# Nanobody designs against a bacterial DUF5659 domain-containing protein

Target sequence: MHPKTYETSDLDLSAVLMTAGVSLLDAYRNGDNRTTFSFDDAQECCEVIRRGYVAGTLSQPSCALLRNLRSLKWRLHQL

Starting nanobody (VHH), numbered sequentially along the chain: QVQLVESGGGSVQAGGSLRLSCAASGNTSSLHAMGWFRQGPGKEREGVASILINLSVSYYTDSVKGRFTISQDNAKNTIYLQMNSLKPEDTAMYFCAGARRGLRWPFDPDDYDYWGRGTQVTVSS

The predicted pose of the binder on its target:
């Protein structure tokens, strides 16, 4: 059995996942110099979170979301 | 097996508030999500609000955003629906639903395995 992970290069979606409580496992640059964020998806929830975010049905605390987004942007500048 | 029992329905004038509760019992550790659906007179059943268990994630259909709040009690396997600024259009039988598997869509009834019997909410103008 392989660990369930969810990967995305979308910075905004990554902040949404972190705000939802999904654990960020890794951030790394791939061969085209874009950053990929890898999340623990053992609960198989990342896709429904993405769909709710895209559809506009997802609700999250705005302060936490903005804080996580700023934190991710800072990490990107440190890579 | 999971059993879901709703409570808190009733009649209220437009502009009023109600709070629905849904208590889950049985093998509740298998639940990944819970939610509220409603079916009004002559209408198809629609999703209202959903929550992913033990995550900071909730979803709302557009017609209830800003008026309804879903929440959960982490210790009691219970979810709530606080309904404020009620409108006659909110009149419906409200059903609690629970999902054993991860949702593919927040408001797809086919993703939910368990259903309560429903509680009636009636909003008079």
């Amino acid at each position: 059995m392989h660990p369930k992970t969810y990967e995305t290069s979308d910075l905004d979606l990554s902040a949404v996942l972190m705000t939802a409580g999904v654990s960020l496992l890794d951030a790394y640059r791939n061969g085209d110099n874009r950053t990929t964020f890898s999340f623990d998806d053992a609960q198989e929830c990342c896709e429904v979170i993405r769909r709710g975010y895209v559809a506009g049905t997802l609700s999250q605390p705005s302060c936490a979301l903005l804080r996580n987004l700023r934190s991710l942007k800072w990490r990107l500048h440190q890579l | 097996q999971v059993q879901l029992v709703e409570s808190g329905g009733g009649s209220v004038q437009a502009g009023g508030s109600l709070r629905l509760s849904c208590a889950a019992s049985g093998n509740t550790s298998s639940l990944h999500a819970m939610g509220w659906f409603r079916q009004g007179p002559g209408k198809e059943r629609e999703g209202v609000a959903s929550i992913l268990i033990n995550l900071s994630v909730s979803y709302y259909t557009d017609s209830v955003k800003g008026r309804f709040t879903i929440s959960q009690d982490n210790a009691k396997n219970t979810i709530y629906l606080q309904m404020n600024s009620l409108k006659p259009e909110d009149t419906a039988m409200y059903f609690c639903a629970g999902a054993r598997r991860g949702l593919r869509w927040p408001f797809d009834p086919d993703d939910y395995d368990y259903w309560g019997r429903g509680t009636q909410v009636t909003v008079s103008s």

Nothing here is measured in the laboratory: all structures and all effects on binding are computed predictions.

## Design 1: L103→I

The edit L103→I, in the binder's CDR3, has a positive predicted effect. The starting nanobody cannot be placed reliably on the target, whereas this design can, with I103 resting against V48 in a target helix. Isoleucine branches closer to the backbone than leucine and may fit this small hydrophobic partner better. Design 1 becomes the incumbent.

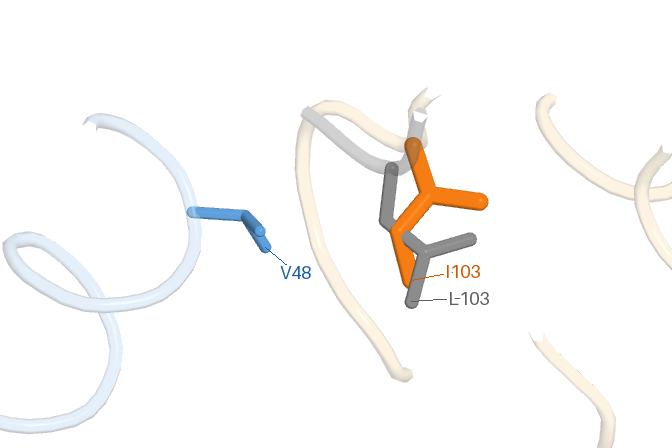
Binder edit L103→I beside target V48, with the old side chain in gray, the new one in orange and target residues in blue. Here and below, any dashes link polar atoms that lie close in one sampled model; the text goes by what most predictions agree on, which may be fewer bonds.

## Design 2: N54→F + L55→F

With N54→F + L55→F in CDR2, the nanobody is expected to be a much weaker binder. In the incumbent, N54 grazes target Q43 and L55 lies against target C45. With two phenylalanines, the model finds no convincing complex. The rings may crowd this edge of the site, although neither edit can be blamed individually. Both are discarded.

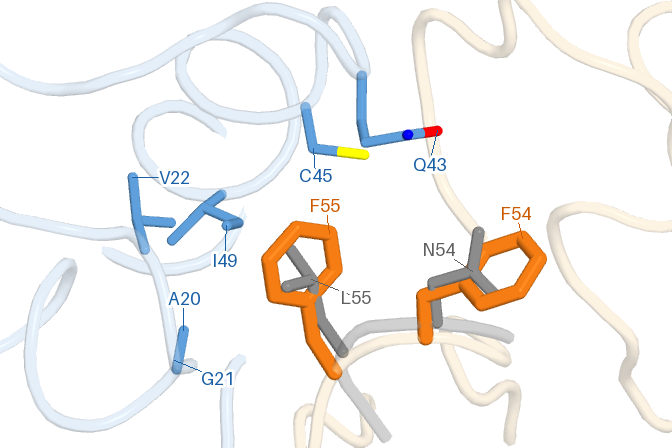
Binder edits N54→F + L55→F near target G21, Q43 and C45.

## Design 3: W105→M

Predicted binding is essentially unchanged by W105→M in CDR3. The tryptophan covers target R51, G52, A55 and T57, while methionine reaches only R51. Meanwhile, binder P106 gains a contact with target V48, which may offset the loss. The large ring appears dispensable, but design 1 remains the incumbent.

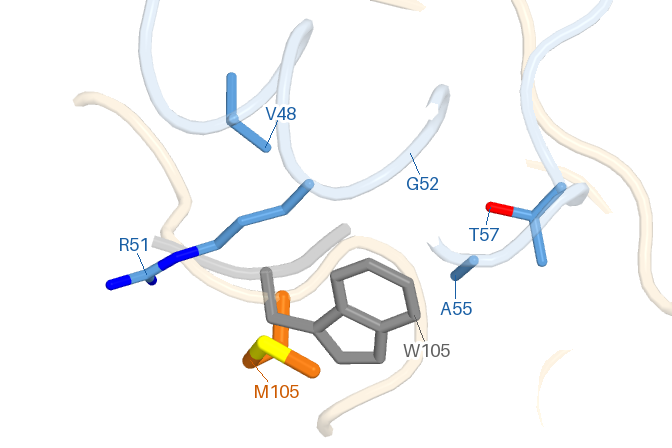
Binder edit W105→M with target V48, R51, G52, A55 and T57.

## Design 4: L52→F + S58→T

The predicted effect of L52→F + S58→T, both in CDR2, is strongly negative. Before the edits, binder L52 contacts target I49, and the backbone of binder S58 hydrogen-bonds to that of target S59. Afterwards, the binding mode is uncertain. A ring may be too large at 52, or a β-branched residue may disturb the backbone at 58, and this design cannot separate the two. Neither edit is kept.

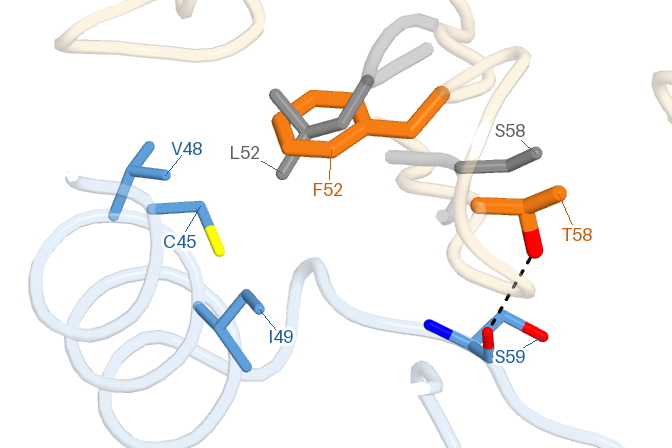
Binder edits L52→F + S58→T with target C45, V48, I49 and S59.

## Design 5: S58→K + W105→M

Combining S58→K + W105→M gives what is expected to be a stronger binder. Binder K58 keeps the backbone hydrogen bond to target S59, M105 again touches only target R51, and binder L52 loses its contact with target I49. These contacts do not explain the gain. Because W105→M alone is neutral in design 3, the benefit probably comes from S58→K or from the pairing. Both edits enter the incumbent.

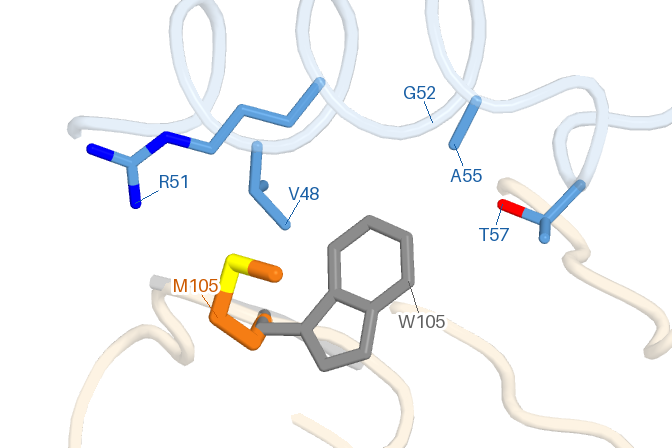
Binder edit W105→M with target R51, G52, A55 and T57.

## Design 6: P106→R

For P106→R in CDR3, the predicted effect is large and negative. The incumbent's proline sits against target V48, whereas the arginine variant has no dependable placement. Proline offers a compact nonpolar surface and restrains the loop, and a long, charged side chain plausibly sacrifices both. P106 stays.

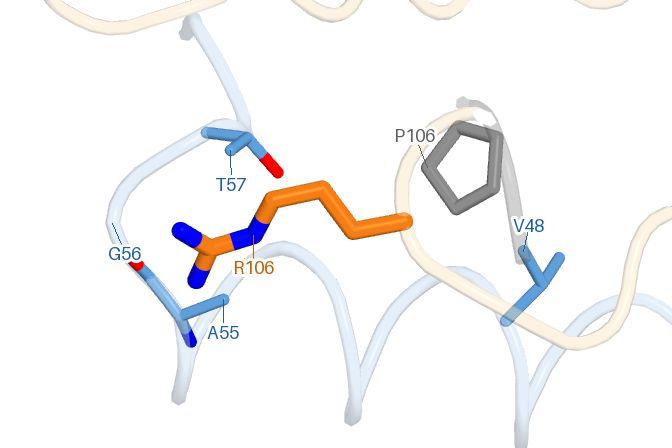
Binder edit P106→R, overlaid on the earlier design's pose, with target V48, A55, G56 and T57.

## Design 7: Y59→V

The CDR2 edit Y59→V is expected to make a far weaker binder. Y59 donates a hydrogen bond to the backbone of target V48 and contacts target V48, G52, T57 and L58, bridging a helix and the loop after it. With valine, no credible complex emerges. This short side chain probably cannot span the patch, and the incumbent stands.

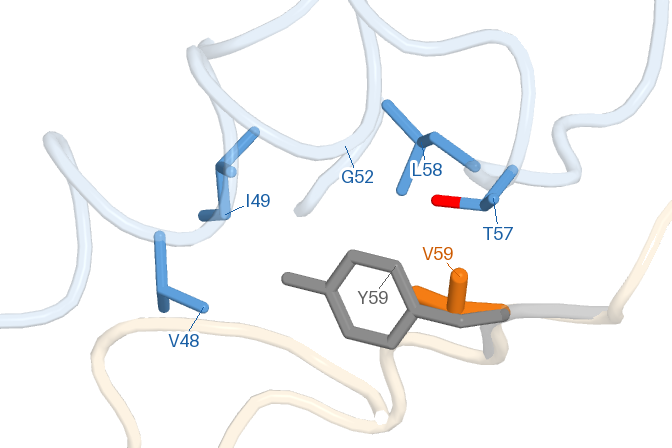
Binder edit Y59→V, overlaid on the earlier design's pose, with target V48, G52, T57 and L58.

## Design 8: F107→Y

F107→Y in CDR3 has a sharply negative predicted effect. F107 leans on target T57, but the tyrosine variant cannot be docked with confidence. The only addition is a hydroxyl group, which may lack room or a hydrogen-bonding partner, though the single known contact does not establish this. F107 is retained.

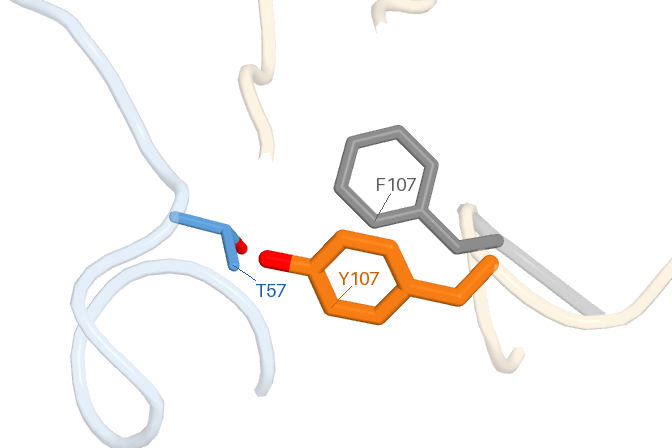
Binder edit F107→Y, overlaid on the earlier design's pose, beside target T57.

## Design 9: L52→T

A much weaker binder is expected from L52→T. In the incumbent, L52 only brushes target C45, V48 and I49, yet the threonine variant loses any well-defined binding mode. Such light contacts hardly account for so large an effect. Leucine may shield this nonpolar patch or support the shape of CDR2 in a way that a shorter, polar residue cannot. The edit is dropped.

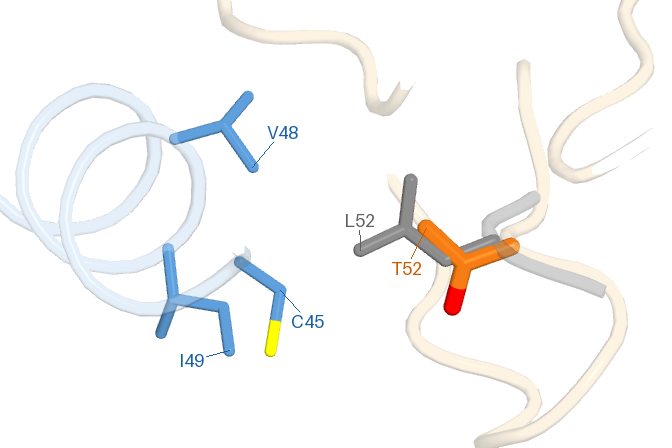
Binder edit L52→T, overlaid on the earlier design's pose, with target C45, V48 and I49.

## Design 10: N54→A

The predicted effect of N54→A is positive. In the incumbent, N54 both touches and hydrogen-bonds to target Q43, and alanine keeps only the touch. Elsewhere, H32 in the binder's CDR1 gains a hydrogen bond to the Q43 backbone, and binder L52 settles against target C45. The smaller residue may let its neighbours approach more closely, outweighing the lost bond. Design 10 becomes the incumbent.

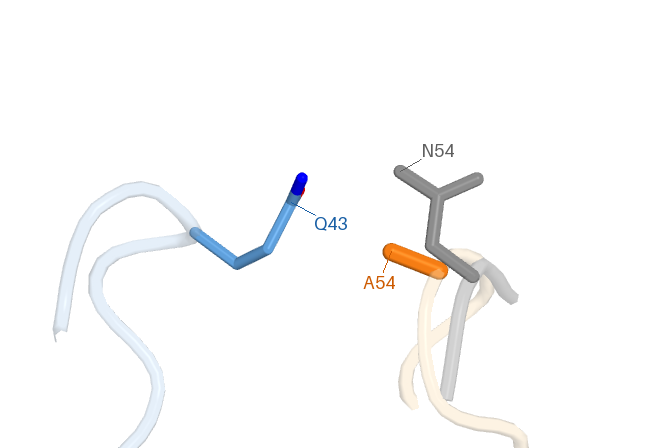
Binder edit N54→A beside target Q43.

## Design 11: M105→R

With M105→R, the design is expected to be a weaker binder. Methionine lies along target R51 without carrying a charge, whereas arginine brings a second positive charge close to it. Repulsion is the likely cause, consistent with the uncharged tryptophan and methionine both being tolerated here. M105 stays.

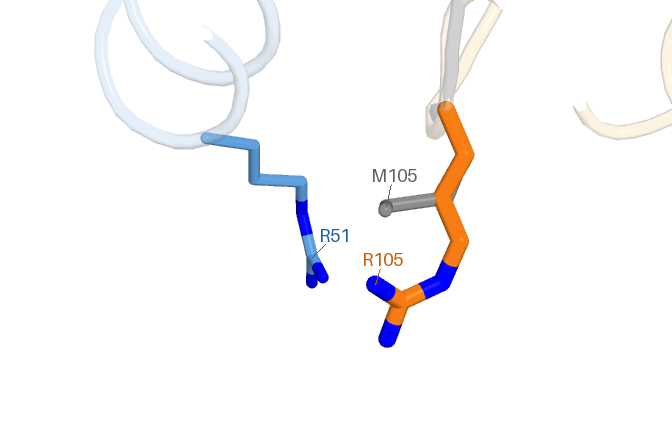
Binder edit M105→R beside target R51.

## Design 12: Y59→L

Y59→L leaves predicted binding about where it was. Leucine keeps the contacts with target T57 and L58 but gives up those with V48 and G52, along with the hydrogen bond. Binder I103 also loses contact with target V48. Given the result with valine, a longer hydrophobic side chain seems sufficient to hold the site, even without a ring. The incumbent keeps Y59.

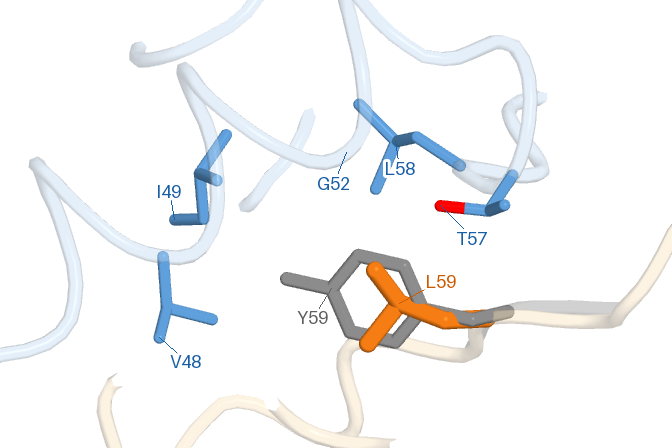
Binder edit Y59→L with target V48, G52, T57 and L58.

## Design 13: Y59→E

The predicted effect of Y59→E is strongly negative. Tyrosine's hydrogen bond and its contacts across target V48, G52, T57 and L58 give way to a complex that the model cannot resolve. Glutamate has reach, but it would probably bury a charge in a largely nonpolar patch. It also cannot normally donate a hydrogen bond to a backbone carbonyl. The edit is not adopted.

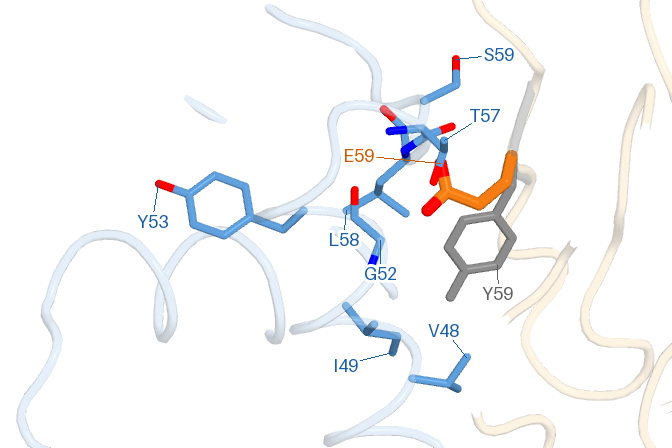
Binder edit Y59→E, overlaid on the earlier design's pose, with target V48, I49, G52, T57 and L58.

## Design 14: Y59→F

Y59→F yields a design that is expected to be a stronger binder. Removing the hydroxyl ends the hydrogen bond to the target V48 backbone, but the ring keeps its contacts with target V48, G52, T57 and L58 and adds I49. Across the residues tried at 59, filling the hydrophobic patch appears to matter more than that bond. F59 is carried into the new incumbent.

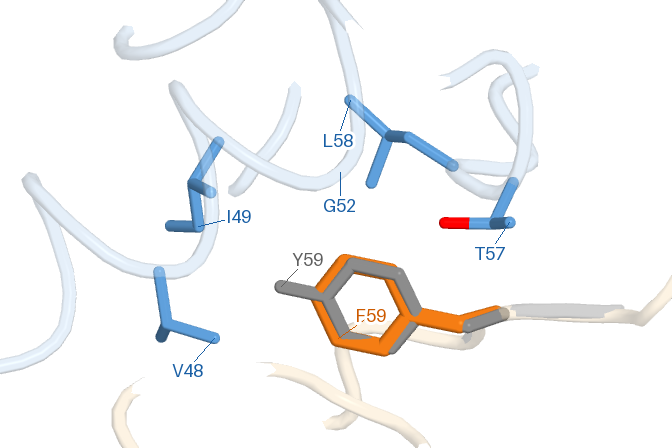
Binder edit Y59→F with target V48, I49, G52, T57 and L58.

## Design 15: I103→V

The predicted effect of I103→V is neutral. Valine is one carbon shorter, and the close contact with target V48 becomes marginal. Both residues are β-branched, unlike the starting leucine, so shape near the backbone may count for more than the extent of this contact. The incumbent keeps I103.

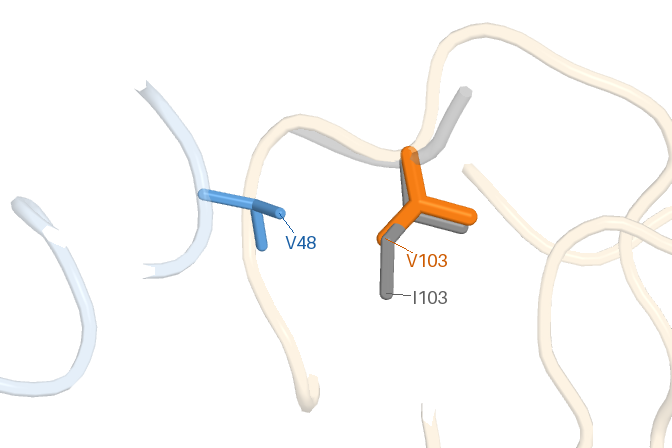
Binder edit I103→V beside target V48.

## Design 16: V57→Y

V57→Y in CDR2 is expected to give a much weaker binder. Valine nestles against target A20 and I49, while tyrosine keeps A20 but trades I49 for target L58. Binder K58 loses its backbone bond to target S59, binder H32 loses its bond to the target E44 backbone, and binder F59 parts from I49.

New contacts, from binder H32 to target Q43 and a hydrogen bond from the binder G102 backbone to target E44, evidently do not compensate. The bulky ring seems to push the interface out of alignment, and V57 stays.

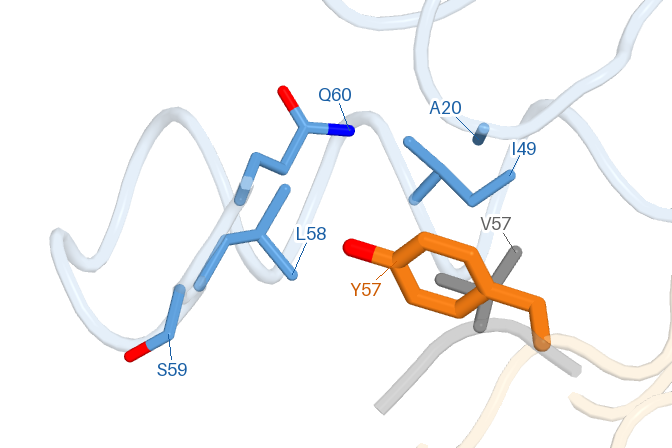
Binder edit V57→Y with target A20, I49, L58 and S59.

## Design 17: K58→L

No appreciable change in binding is predicted for K58→L. The backbone hydrogen bond to target S59 persists, as it does with serine and lysine at this binder position. Since leucine does about as well as lysine, the gain in design 5 is unlikely to depend on a positive charge. The incumbent retains K58.

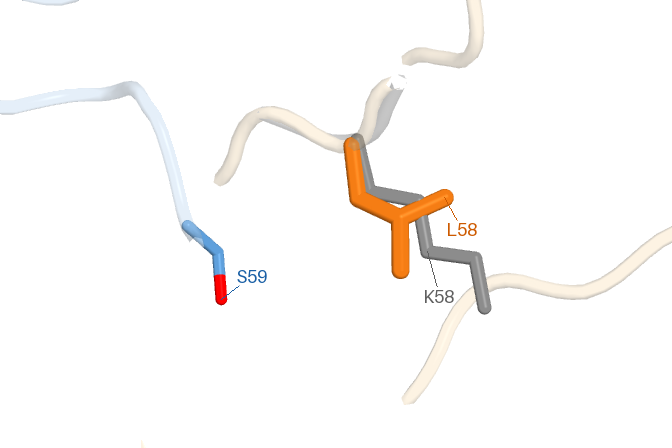
Binder edit K58→L beside target S59.

## Design 18: L55→E + R104→Y

Together, L55→E + R104→Y have a large negative predicted effect. In the incumbent, L55 in CDR2 contacts target G21 and C45, and R104 in CDR3 hydrogen-bonds through its backbone to target R51. The variant has no trustworthy placement. Glutamate may be unwelcome on a nonpolar spot near target E44, or tyrosine may reshape CDR3, but neither edit is tested alone. Both are discarded.

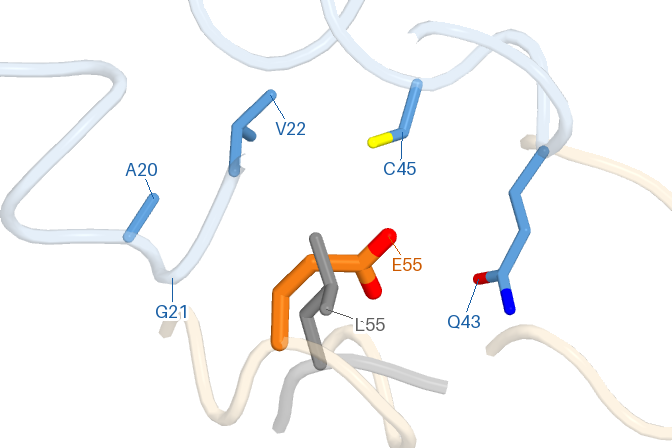
Binder edit L55→E with target A20, G21, V22, Q43 and C45.

## Final design and what the target favors

The best overall is design 14, carrying N54→A + S58→K + Y59→F + L103→I + W105→M. It is expected to be a much stronger binder than the starting nanobody, and its interface is modelled with confidence.

Final sequence: QVQLVESGGGSVQAGGSLRLSCAASGNTSSLHAMGWFRQGPGKEREGVASILIALSVKFYTDSVKGRFTISQDNAKNTIYLQMNSLKPEDTAMYFCAGARRGIRMPFDPDDYDYWGRGTQVTVSS

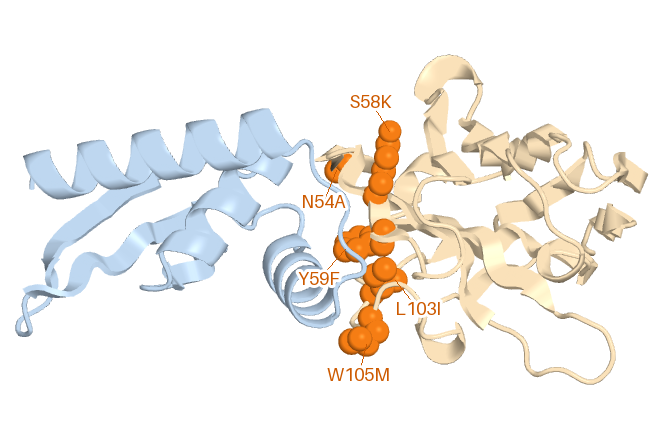
The whole final complex, with the target in pale blue, the binder in pale orange and side chains that differ from the start as orange spheres.

The predictions favor close hydrophobic coverage of target C45, V48, I49 and G52 and the adjoining T57 and L58. CDR2 supplies much of it. Binder position 59 does best with phenylalanine and tolerates tyrosine or leucine. Around it, the preferred residues are leucine at 52, a small alanine at 54 and a compact valine at 57. Leucine at 55 also contributes contacts, though it is never varied alone.

In CDR3, the models favor isoleucine or valine at 103 and proline at 106, both facing target V48. They also favor an uncharged residue at 105 beside target R51, and phenylalanine at 107 against target T57.

Hydrogen bonds to the target backbone frame this core. Binder H32 bonds to Q43 and E44, and framework K65 to G56, while the backbones of binder K58 and framework Y60 pair with S59 and T57. Position 58 accepts either lysine or leucine.

The predictions argue against a short or charged side chain at binder position 59, threonine at 52, tyrosine at 57 or 107, and arginine at 105 or 106. Side-chain hydrogen bonds at 54 and 59 appear worth giving up for a closer nonpolar fit.